Designing a nanobody against GroES: a worked series of swaps

The target is GroES, the bacterial co-chaperonin that caps the GroEL folding chamber. No lab measurement stands behind what follows: structures and outcomes alike are computed, and each effect is called from how a structure prediction model scores the interface.

Target (GroES): MMADKLNVTPLHDRVIVKPAPAEEKTSSGLIIPDTAKEKPQRGTVVAAGPGKKDEPVTVKEGDTVLYGKYAGTEIQIDGNDYLIMRESDILAIV

Starting nanobody: QVQLVESGGGLVQAGGTLKLSCAASGSIASIDLMAWYRQAPGKQRELVASILRDGYPLYADSVKGRFTISKDNAENTLYLRMNSLKPEDTAVYYCKAGLLVGGRRLRYWGQGTQVTVSS

In silico complex, binder last:
């Protein structure tokens, strides 16, 4: 049995996050908050580096995390958009 | 407004080596990622390797140890050195630049360069 895993393995303190879909559950008439740039974003960790011996990475695959709107760098893997970021860019595990 | 021009593709025997180049020009100051993707006939485009602005590399597991991504910041040129090539590496290789400009994430692609690895 294999874990759900991308065909890439981040190193050190890098974490790959799948951003959550926009929080819009209502019909097209409702407004997504215009302050999304300032609000934390939510996503799921899909891969995490091992960290260093003295500084382990504490987020794990499957964790739901909050991060800043501009955190991370967009990368496309297998046709899906992800963000790669440092663990320090993660604000919270929720 | 970023232009990407790939070169260096060609025909090589299995076990051989190629070096791909991708010259970037235009509004390149906001590039935060450059990457190589490849697409074989009948397959989806897949990530081969990427490099972040700070030089952090990420490789597909299938090429790790055989391919090396690098970037010459003075020349604004991305490279992919491909060693120990296999027929499975046959594909069109595309250069990609990712940018964050004014809060928007933008993507630019090159035209692609053909790599063919014969048995």
């Amino acid at each position: 049995m294999m874990a759900d895993k991308l065909n890439v393995t981040p190193l050190h303190d890098r974490v790959i996050v799948k951003p959550a879909p926009a929080e819009e559950k209502t019909s097209s008439g409702l407004i997504i908050p215009d302050t999304a740039k300032e609000k934390p974003q939510r996503g799921t960790v899909v891969a995490a580096g091992p960290g260093k011996k003295d500084e382990p990475v504490t987020v794990k695959e499957g964790d739901t995390v909050l991060y800043g709107k501009y955190a991370g760098t967009e990368i496309q893997i297998d046709g899906n958009d992800y963000l790669i970021m440092r663990e320090s860019d993660i604000l919270a595990i929720v | 407004q970023v232009q990407l021009v790939e070169s260096g593709g060609g025909l090589v025997q299995a076990g051989g080596t190629l070096k791909l180049s991708c010259a970037a020009s235009g509004s390149i100051a906001s590039i935060d990622l450059m990457a190589w993707y490849r697409q074989a006939p009948g397959k989806q485009r897949e990530l081969v390797a990427s490099i972040l602005r700070d030089g952090y590399p990420l490789y597909a597991d299938s090429v790790k140890g055989r391919f090396t991504i690098s970037k010459d910041n003075a020349e604004n040129t991305l490279y992919l050195r491909m060693n120990s090539l296999k027929p499975e590496d046959t594909a069109v290789y595309y250069c990609k630049a990712g940018l964050l400009v004014g809060g928007r994430r933008l993507r630019y692609w090159g035209q692609g360069t053909q790599v063919t690895v014969s048995s």

Residues are numbered sequentially along each chain, not by an antibody scheme. In the starting model, the nanobody faces two target loops, around L6 to H12 and K69 to G72, and the strands beside them. From CDR1, L33 rests on T73 and I75, with D32 next to T73. From CDR2, L52 covers T73 and I84, Y56 nestles against L11, R14 and I84 while its side chain hydrogen-bonds to the backbone of L11, D54 forms salt bridges with R14 and R86, and L58 touches V8. Framework residue D61 holds N7 and T9. From CDR3, L100 meets Y70, R105 reaches the backbone of A71 and G72, and R107 forms salt bridges with E74 and D81. This design is the first baseline; each mutant below is compared with the baseline of the moment.

1. What happens if the CDR2 tyrosine becomes arginine, Y56R?

Result: the mutant comes out behind in the prediction, and the baseline stays. Y56 lies against L11, R14 and I84 and bonds to the backbone of L11. The model offers no reliable placement for R56, so its new contacts are unknown. Losing the aromatic ring and its hydroxyl is a likely cause.

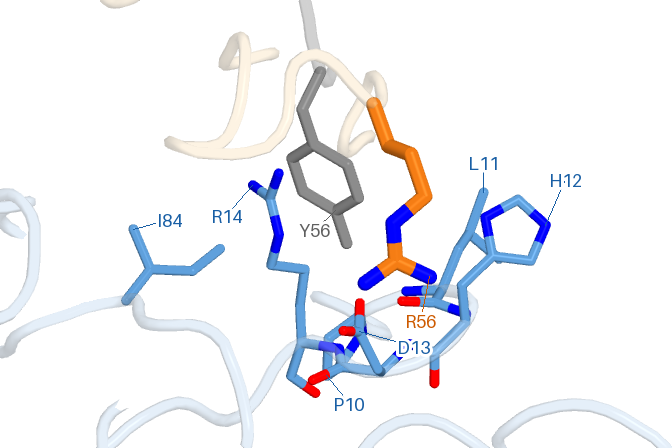
Y56R, with the old side chain in gray, the new one in orange and target residues P10, L11, H12, D13, R14 and I84 in blue; the mutant is laid onto the earlier design's pose. Here and below, any dashes link polar atoms that lie close in one sampled model; only those that persist from model to model count as bonds in the text.

2. Can the leucine near the end of CDR2 be made acidic, L58D?

Result: predicted affinity is much lower, and the baseline is kept. L58 sits on V8 of the target, and the model cannot place D58 dependably. A charged group probably suits this nonpolar neighbor poorly.

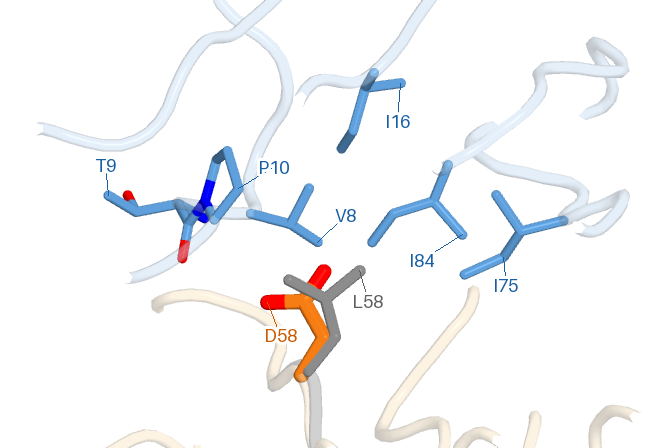
L58D beside target residues V8, T9, P10, I16, I75 and I84, laid onto the earlier design's pose.

3. How does CDR3 respond to three swaps at once, L100D/R104Y/R105Y?

Result: this combination is predicted to be strongly damaging, so it is dropped. In the baseline L100 touches Y70, R104 has no steady partner, and R105 bonds to the backbone of A71 and G72 while lying along E74. None of the three new side chains gets a trustworthy position. Losing the arginine's hydrogen bonds may contribute, but the trio cannot be untangled.

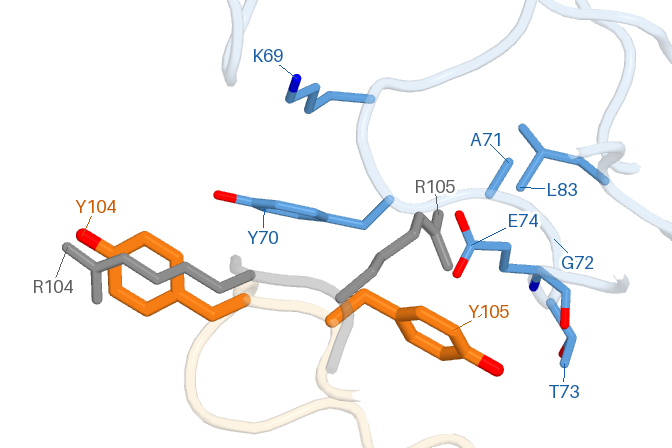
R104Y and R105Y near target residues K69, Y70, A71, G72, T73, E74 and L83, laid onto the earlier design's pose.

4. Does a large aromatic at the start of CDR2 help, S50F?

Result: the swap is predicted to be tolerated, scoring about level with the baseline, which stays in place. S50 only brushes I75, whereas F50 lies across I75 and I84. Nearby, L58 picks up P10 but framework residue L47 lets go of I75. The added nonpolar contact may be offset by that loss.

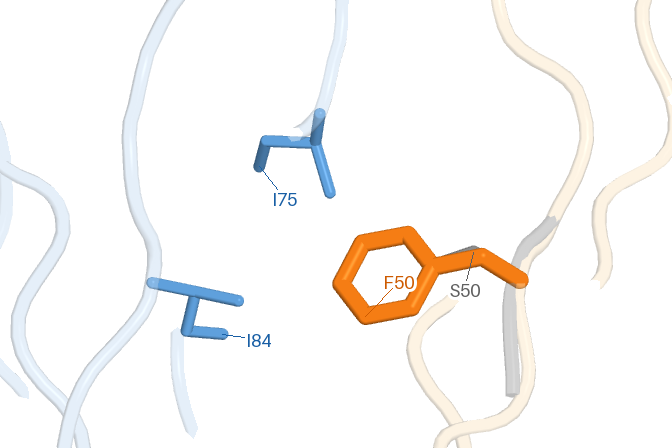
S50F with target residues I75 and I84.

5. Would lysine serve at the CDR2 tyrosine position, Y56K?

Result: the mutant falls far behind in the prediction and is not kept. The same contacts with L11, R14 and I84 are at stake, and K56 has no dependable placement. Like R56, it puts positive charge close to the target's own R14, a plausible drawback on top of the missing ring.

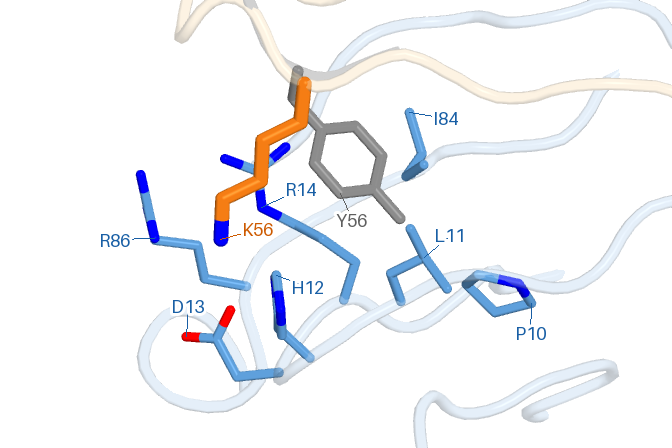
Y56K near target residues P10, L11, H12, D13, R14, I84 and R86, laid onto the earlier design's pose.

6. Can the CDR1 aspartate be replaced with a greasy side chain, D32L?

Result: predicted affinity is lower, and the baseline stands. D32 rests against T73, while the position of L32 is uncertain. Leucine lacks the aspartate's charge and its ability to hydrogen-bond, which may matter beside a threonine.

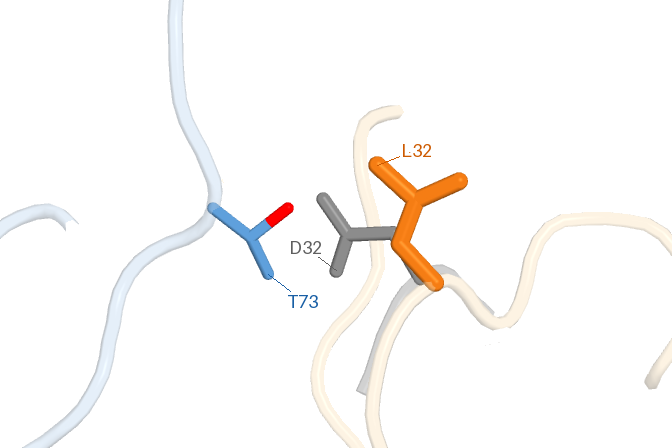
D32L next to target residue T73.

7. What do three swaps across CDR2 and CDR3 do together, Y59G/G102I/R105F?

Result: the mutant is predicted to be badly damaging and is set aside. Y59 has only slight contact with N7, V8 and T9, and G102 has no steady partner; R105 is the one with firm contacts, to A71, G72 and E74. The model is unsure where the replacements go. The loss of R105's hydrogen bonds is one possible cause, though the swaps are not separated here.

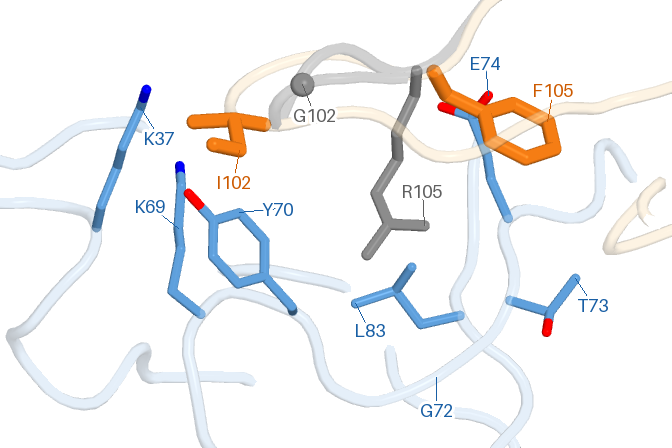
G102I and R105F near target residues K37, K69, Y70, G72, T73, E74 and L83, laid onto the earlier design's pose.

8. What if S50F returns with two CDR3 swaps, as S50F/L100R/G103A?

Result: this mutant comes out ahead in the prediction, and all three swaps are carried forward as the new baseline. F50 again covers I75 and I84, with L58 gaining P10 and L47 losing I75. R100 keeps the contact with Y70 and adds a side-chain hydrogen bond to that residue's backbone; A103, like G103, makes only light contact. Since S50F alone was about neutral, the gain seems to need L100R, G103A or the combination, and the new hydrogen bond is a reasonable candidate.

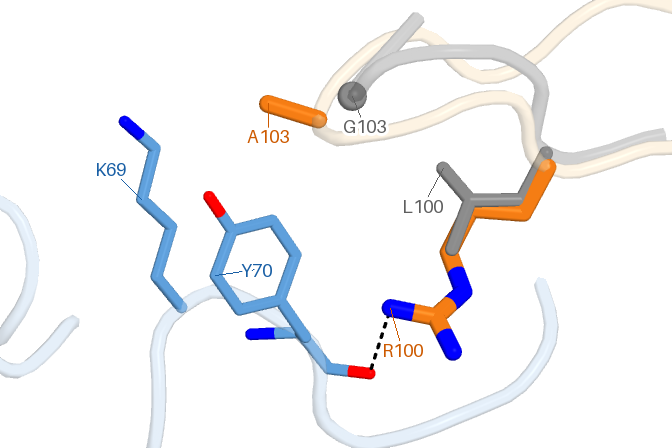
L100R and G103A beside target residues K69 and Y70.

9. Can three charged residues be made neutral together, D32N/R105V/R107N?

Result: predicted affinity is far lower, and the baseline holds. D32 touches T73 only lightly here, but R105 bonds to the backbone of A71 and G72, and R107 forms salt bridges with E74 and D81. No replacement is placed with confidence. V105 and N107 are both much shorter than arginine, so lost reach is a plausible factor, though not an isolated one.

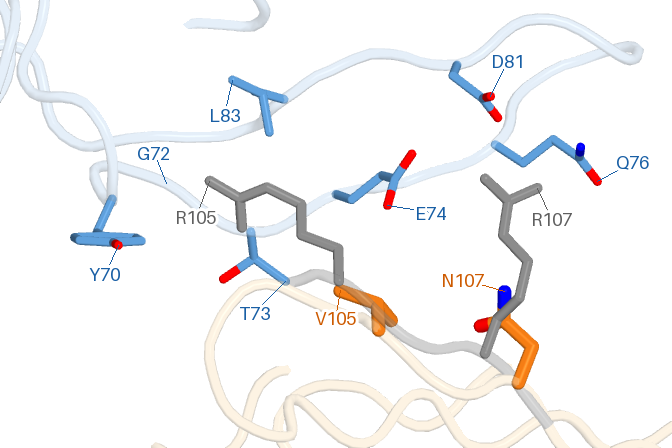
R105V and R107N near target residues Y70, G72, T73, E74, Q76, D81 and L83.

10. What if the CDR2 tyrosine at 59 is cut back to glycine, Y59G?

Result: the single swap is predicted to be advantageous and joins the baseline. Y59 only grazes N7 and V8, and G59 has no steady contact at all. The neighbors change instead: L58 now also reaches T9 and L11, and the backbone of D61 gains a hydrogen bond to N7. Removing a bulky side chain that contributed little may let this stretch settle closer to the loop.

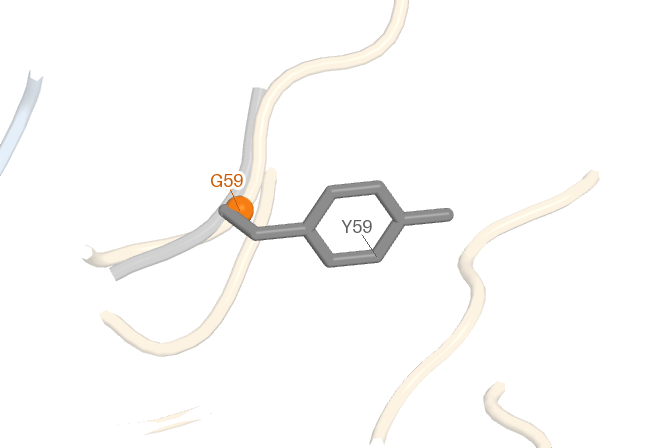
Y59G, with no target residue close enough to be drawn.

11. How do three swaps at contact positions fare together, Y56F/R100D/R105Y?

Result: the mutant lands far behind in the prediction, and the baseline is unchanged. Y56 holds L11, R14 and I84, R100 bonds to the backbone of Y70 and G72, and R105 does the same at A71 and G72. The model has no firm position for F56, D100 or Y105. F56 keeps the ring but lacks the hydroxyl, so losing hydrogen bonds at several points is a fair guess, without assigning blame to one swap.

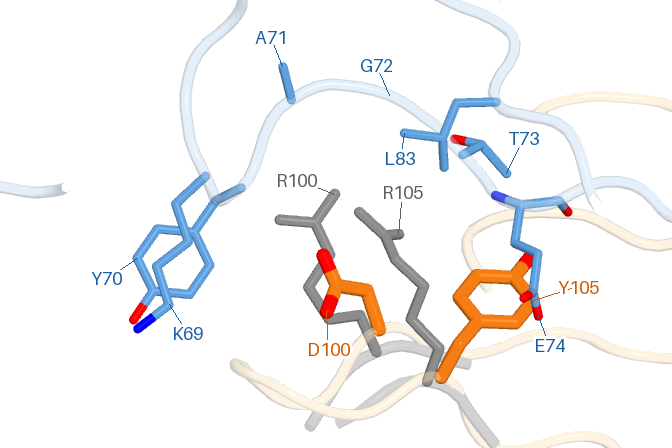
R100D and R105Y near target residues K69, Y70, A71, G72, T73, E74 and L83, laid onto the earlier design's pose.

12. What follows from one swap in each CDR, L33F/L58K/A103L?

Result: the combination is predicted to be severely damaging and is discarded. F33 keeps the contacts with T73 and I75, L103 gains fuller contact with K69 and Y70, and D32 picks up a hydrogen bond to T73. K58, however, gives up P10 and L11, keeping V8 and T9 and bonding to the backbone of T9. A charge in this largely nonpolar patch may be costly, as D58 also suggested, but the three swaps remain unseparated.

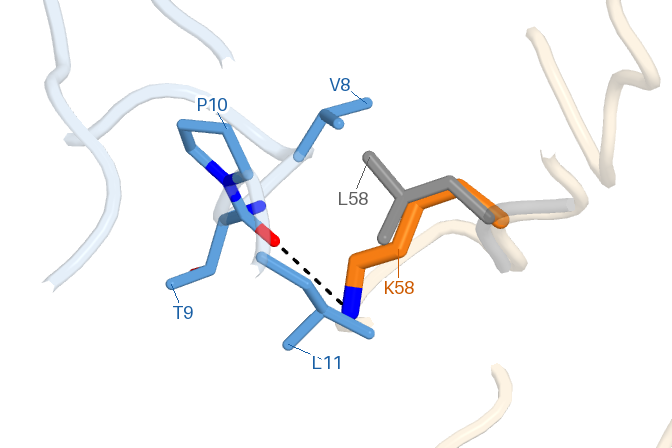
L58K with target residues V8, T9, P10 and L11.

13. Can more polar side chains take over, L33H/Y56D/K96Q?

Result: predicted affinity drops a long way, and the baseline stays. H33 loses I75 but bonds to the backbone of E74; D56 forms a salt bridge with R14 but gives up L11 and I84; Q96 loses a faint touch on Q76. Contacts from D32 to T73, L52 to I84 and L58 to T9 also vanish. The new polar bonds apparently do not repay the lost nonpolar contact, whichever swap weighs most.

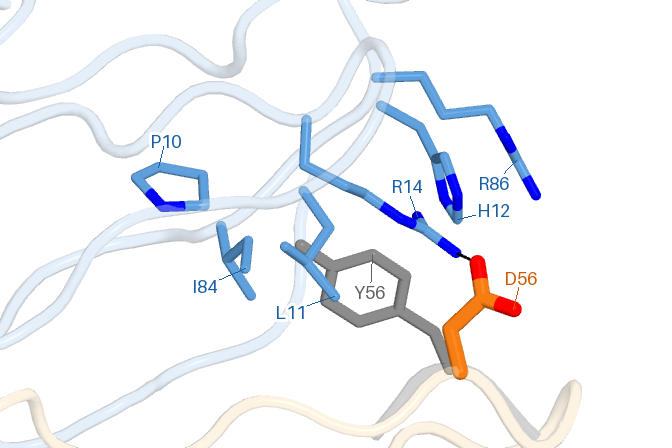
Y56D near target residues P10, L11, H12, R14, I84 and R86.

14. What does the current baseline make of P57I/G102I/R105F?

Result: the mutant comes out ahead in the prediction, and its three swaps are carried forward. I57 and I102 make only light contact with L11 and Y70, as P57 and G102 did. F105 gives up the hydrogen bonds to A71 and G72, keeps E74 and adds T73 and L83. R100 gains a bond to the backbone of A71, while D32 loses T73. An aromatic ring against L83 is a plausible benefit, but the credit is shared. G102I and R105F failed alongside Y59G in the original design, so their effect seems to depend on the surrounding sequence.

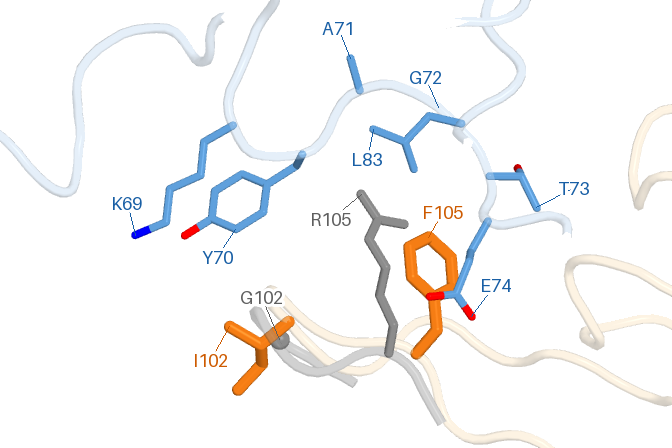
G102I and R105F near target residues K69, Y70, A71, G72, T73, E74 and L83.

15. Is the arginine at the end of CDR3 replaceable by phenylalanine, R107F?

Result: the swap is predicted to be tolerated, with no clear change, so the baseline is retained. The salt bridges with E74 and D81 disappear, leaving F107 against E74. L33 also loses T73, R100 its bond to A71, and F105 its contact with L83. The listed contacts do not explain why so much loss costs so little.

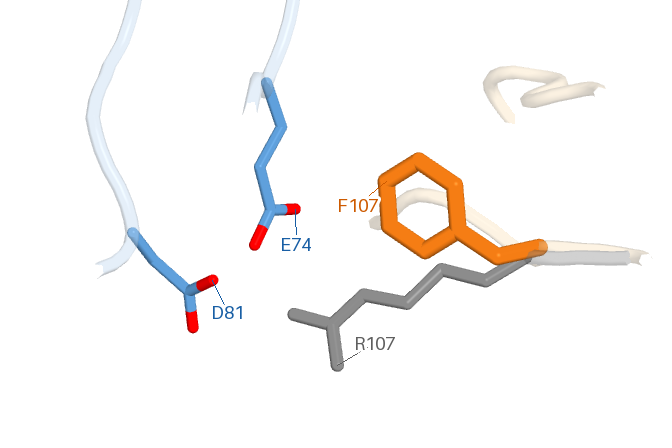
R107F with target residues E74 and D81.

16. Can three large contact residues be reshaped together, F50I/L52Y/F105T?

Result: this mutant is predicted to be heavily damaging, and the baseline survives. F50 covers I75 and I84, L52 covers T73 and I84, and F105 covers T73, E74 and L83. None of the replacements has a dependable position. Trading two aromatic rings for smaller side chains may well weaken nonpolar contact, though L52Y could share the blame.

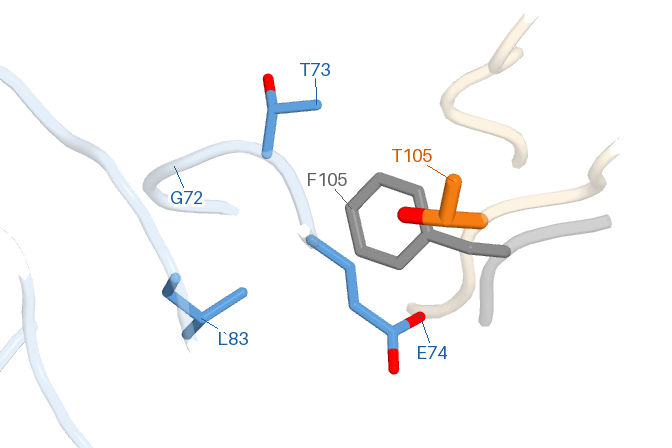
F105T near target residues G72, T73, E74 and L83.

The overall best is therefore the mutant from the fourteenth question, which combines S50F, P57I, Y59G, L100R, G102I, G103A and R105F. It is predicted to be far better than the starting design, with moderate confidence in the modelled interface.

Final nanobody: QVQLVESGGGLVQAGGTLKLSCAASGSIASIDLMAWYRQAPGKQRELVAFILRDGYILGADSVKGRFTISKDNAENTLYLRMNSLKPEDTAVYYCKAGLRVIARFLRYWGQGTQVTVSS

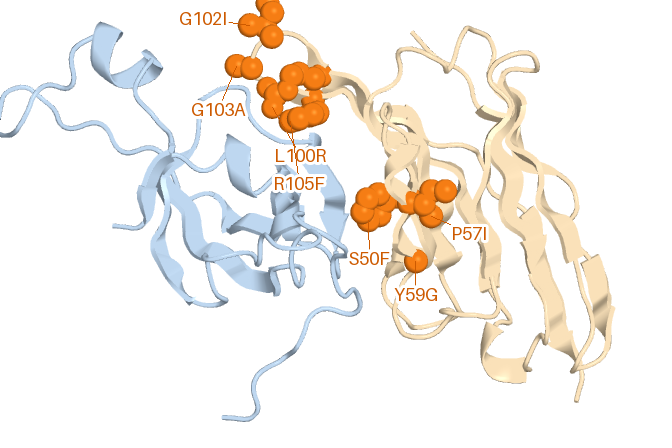
The whole final complex, with the target in pale blue, the binder in pale orange and the side chains that differ from the start as orange spheres.

What this target wants from a binder

The predictions favor a nonpolar center edged with well-placed polar contacts. Against I75, I84 and T73, they favor L33, F50 and L52, although F50 was neutral alone, and changes at 33 and 52 were tried only in combinations. Position 56 favors tyrosine, which pairs a ring with a hydroxyl: arginine and lysine each fell behind alone, and phenylalanine and aspartate did so in company. Position 58 favors leucine against V8, T9, P10 and L11. Aspartate there was damaging alone, and lysine was part of a losing set, so charge is best avoided. At 59, small is favored over bulky.

Along the K69 to G72 loop, a long side chain that can hydrogen-bond to the backbone looks useful, as R100 does, while both sets containing D100 lost. Position 105 depends on context: arginine worked early and phenylalanine later, while tyrosine, valine and threonine appeared only in losing combinations. D32 is preferred over leucine. D54 and D61 keep their polar contacts with R14, R86, N7 and T9 throughout, but were never varied, so their importance is inferred. R107 forms salt bridges with E74 and D81, yet phenylalanine was tolerated there, so a salt bridge on the model is not proof that a position is essential.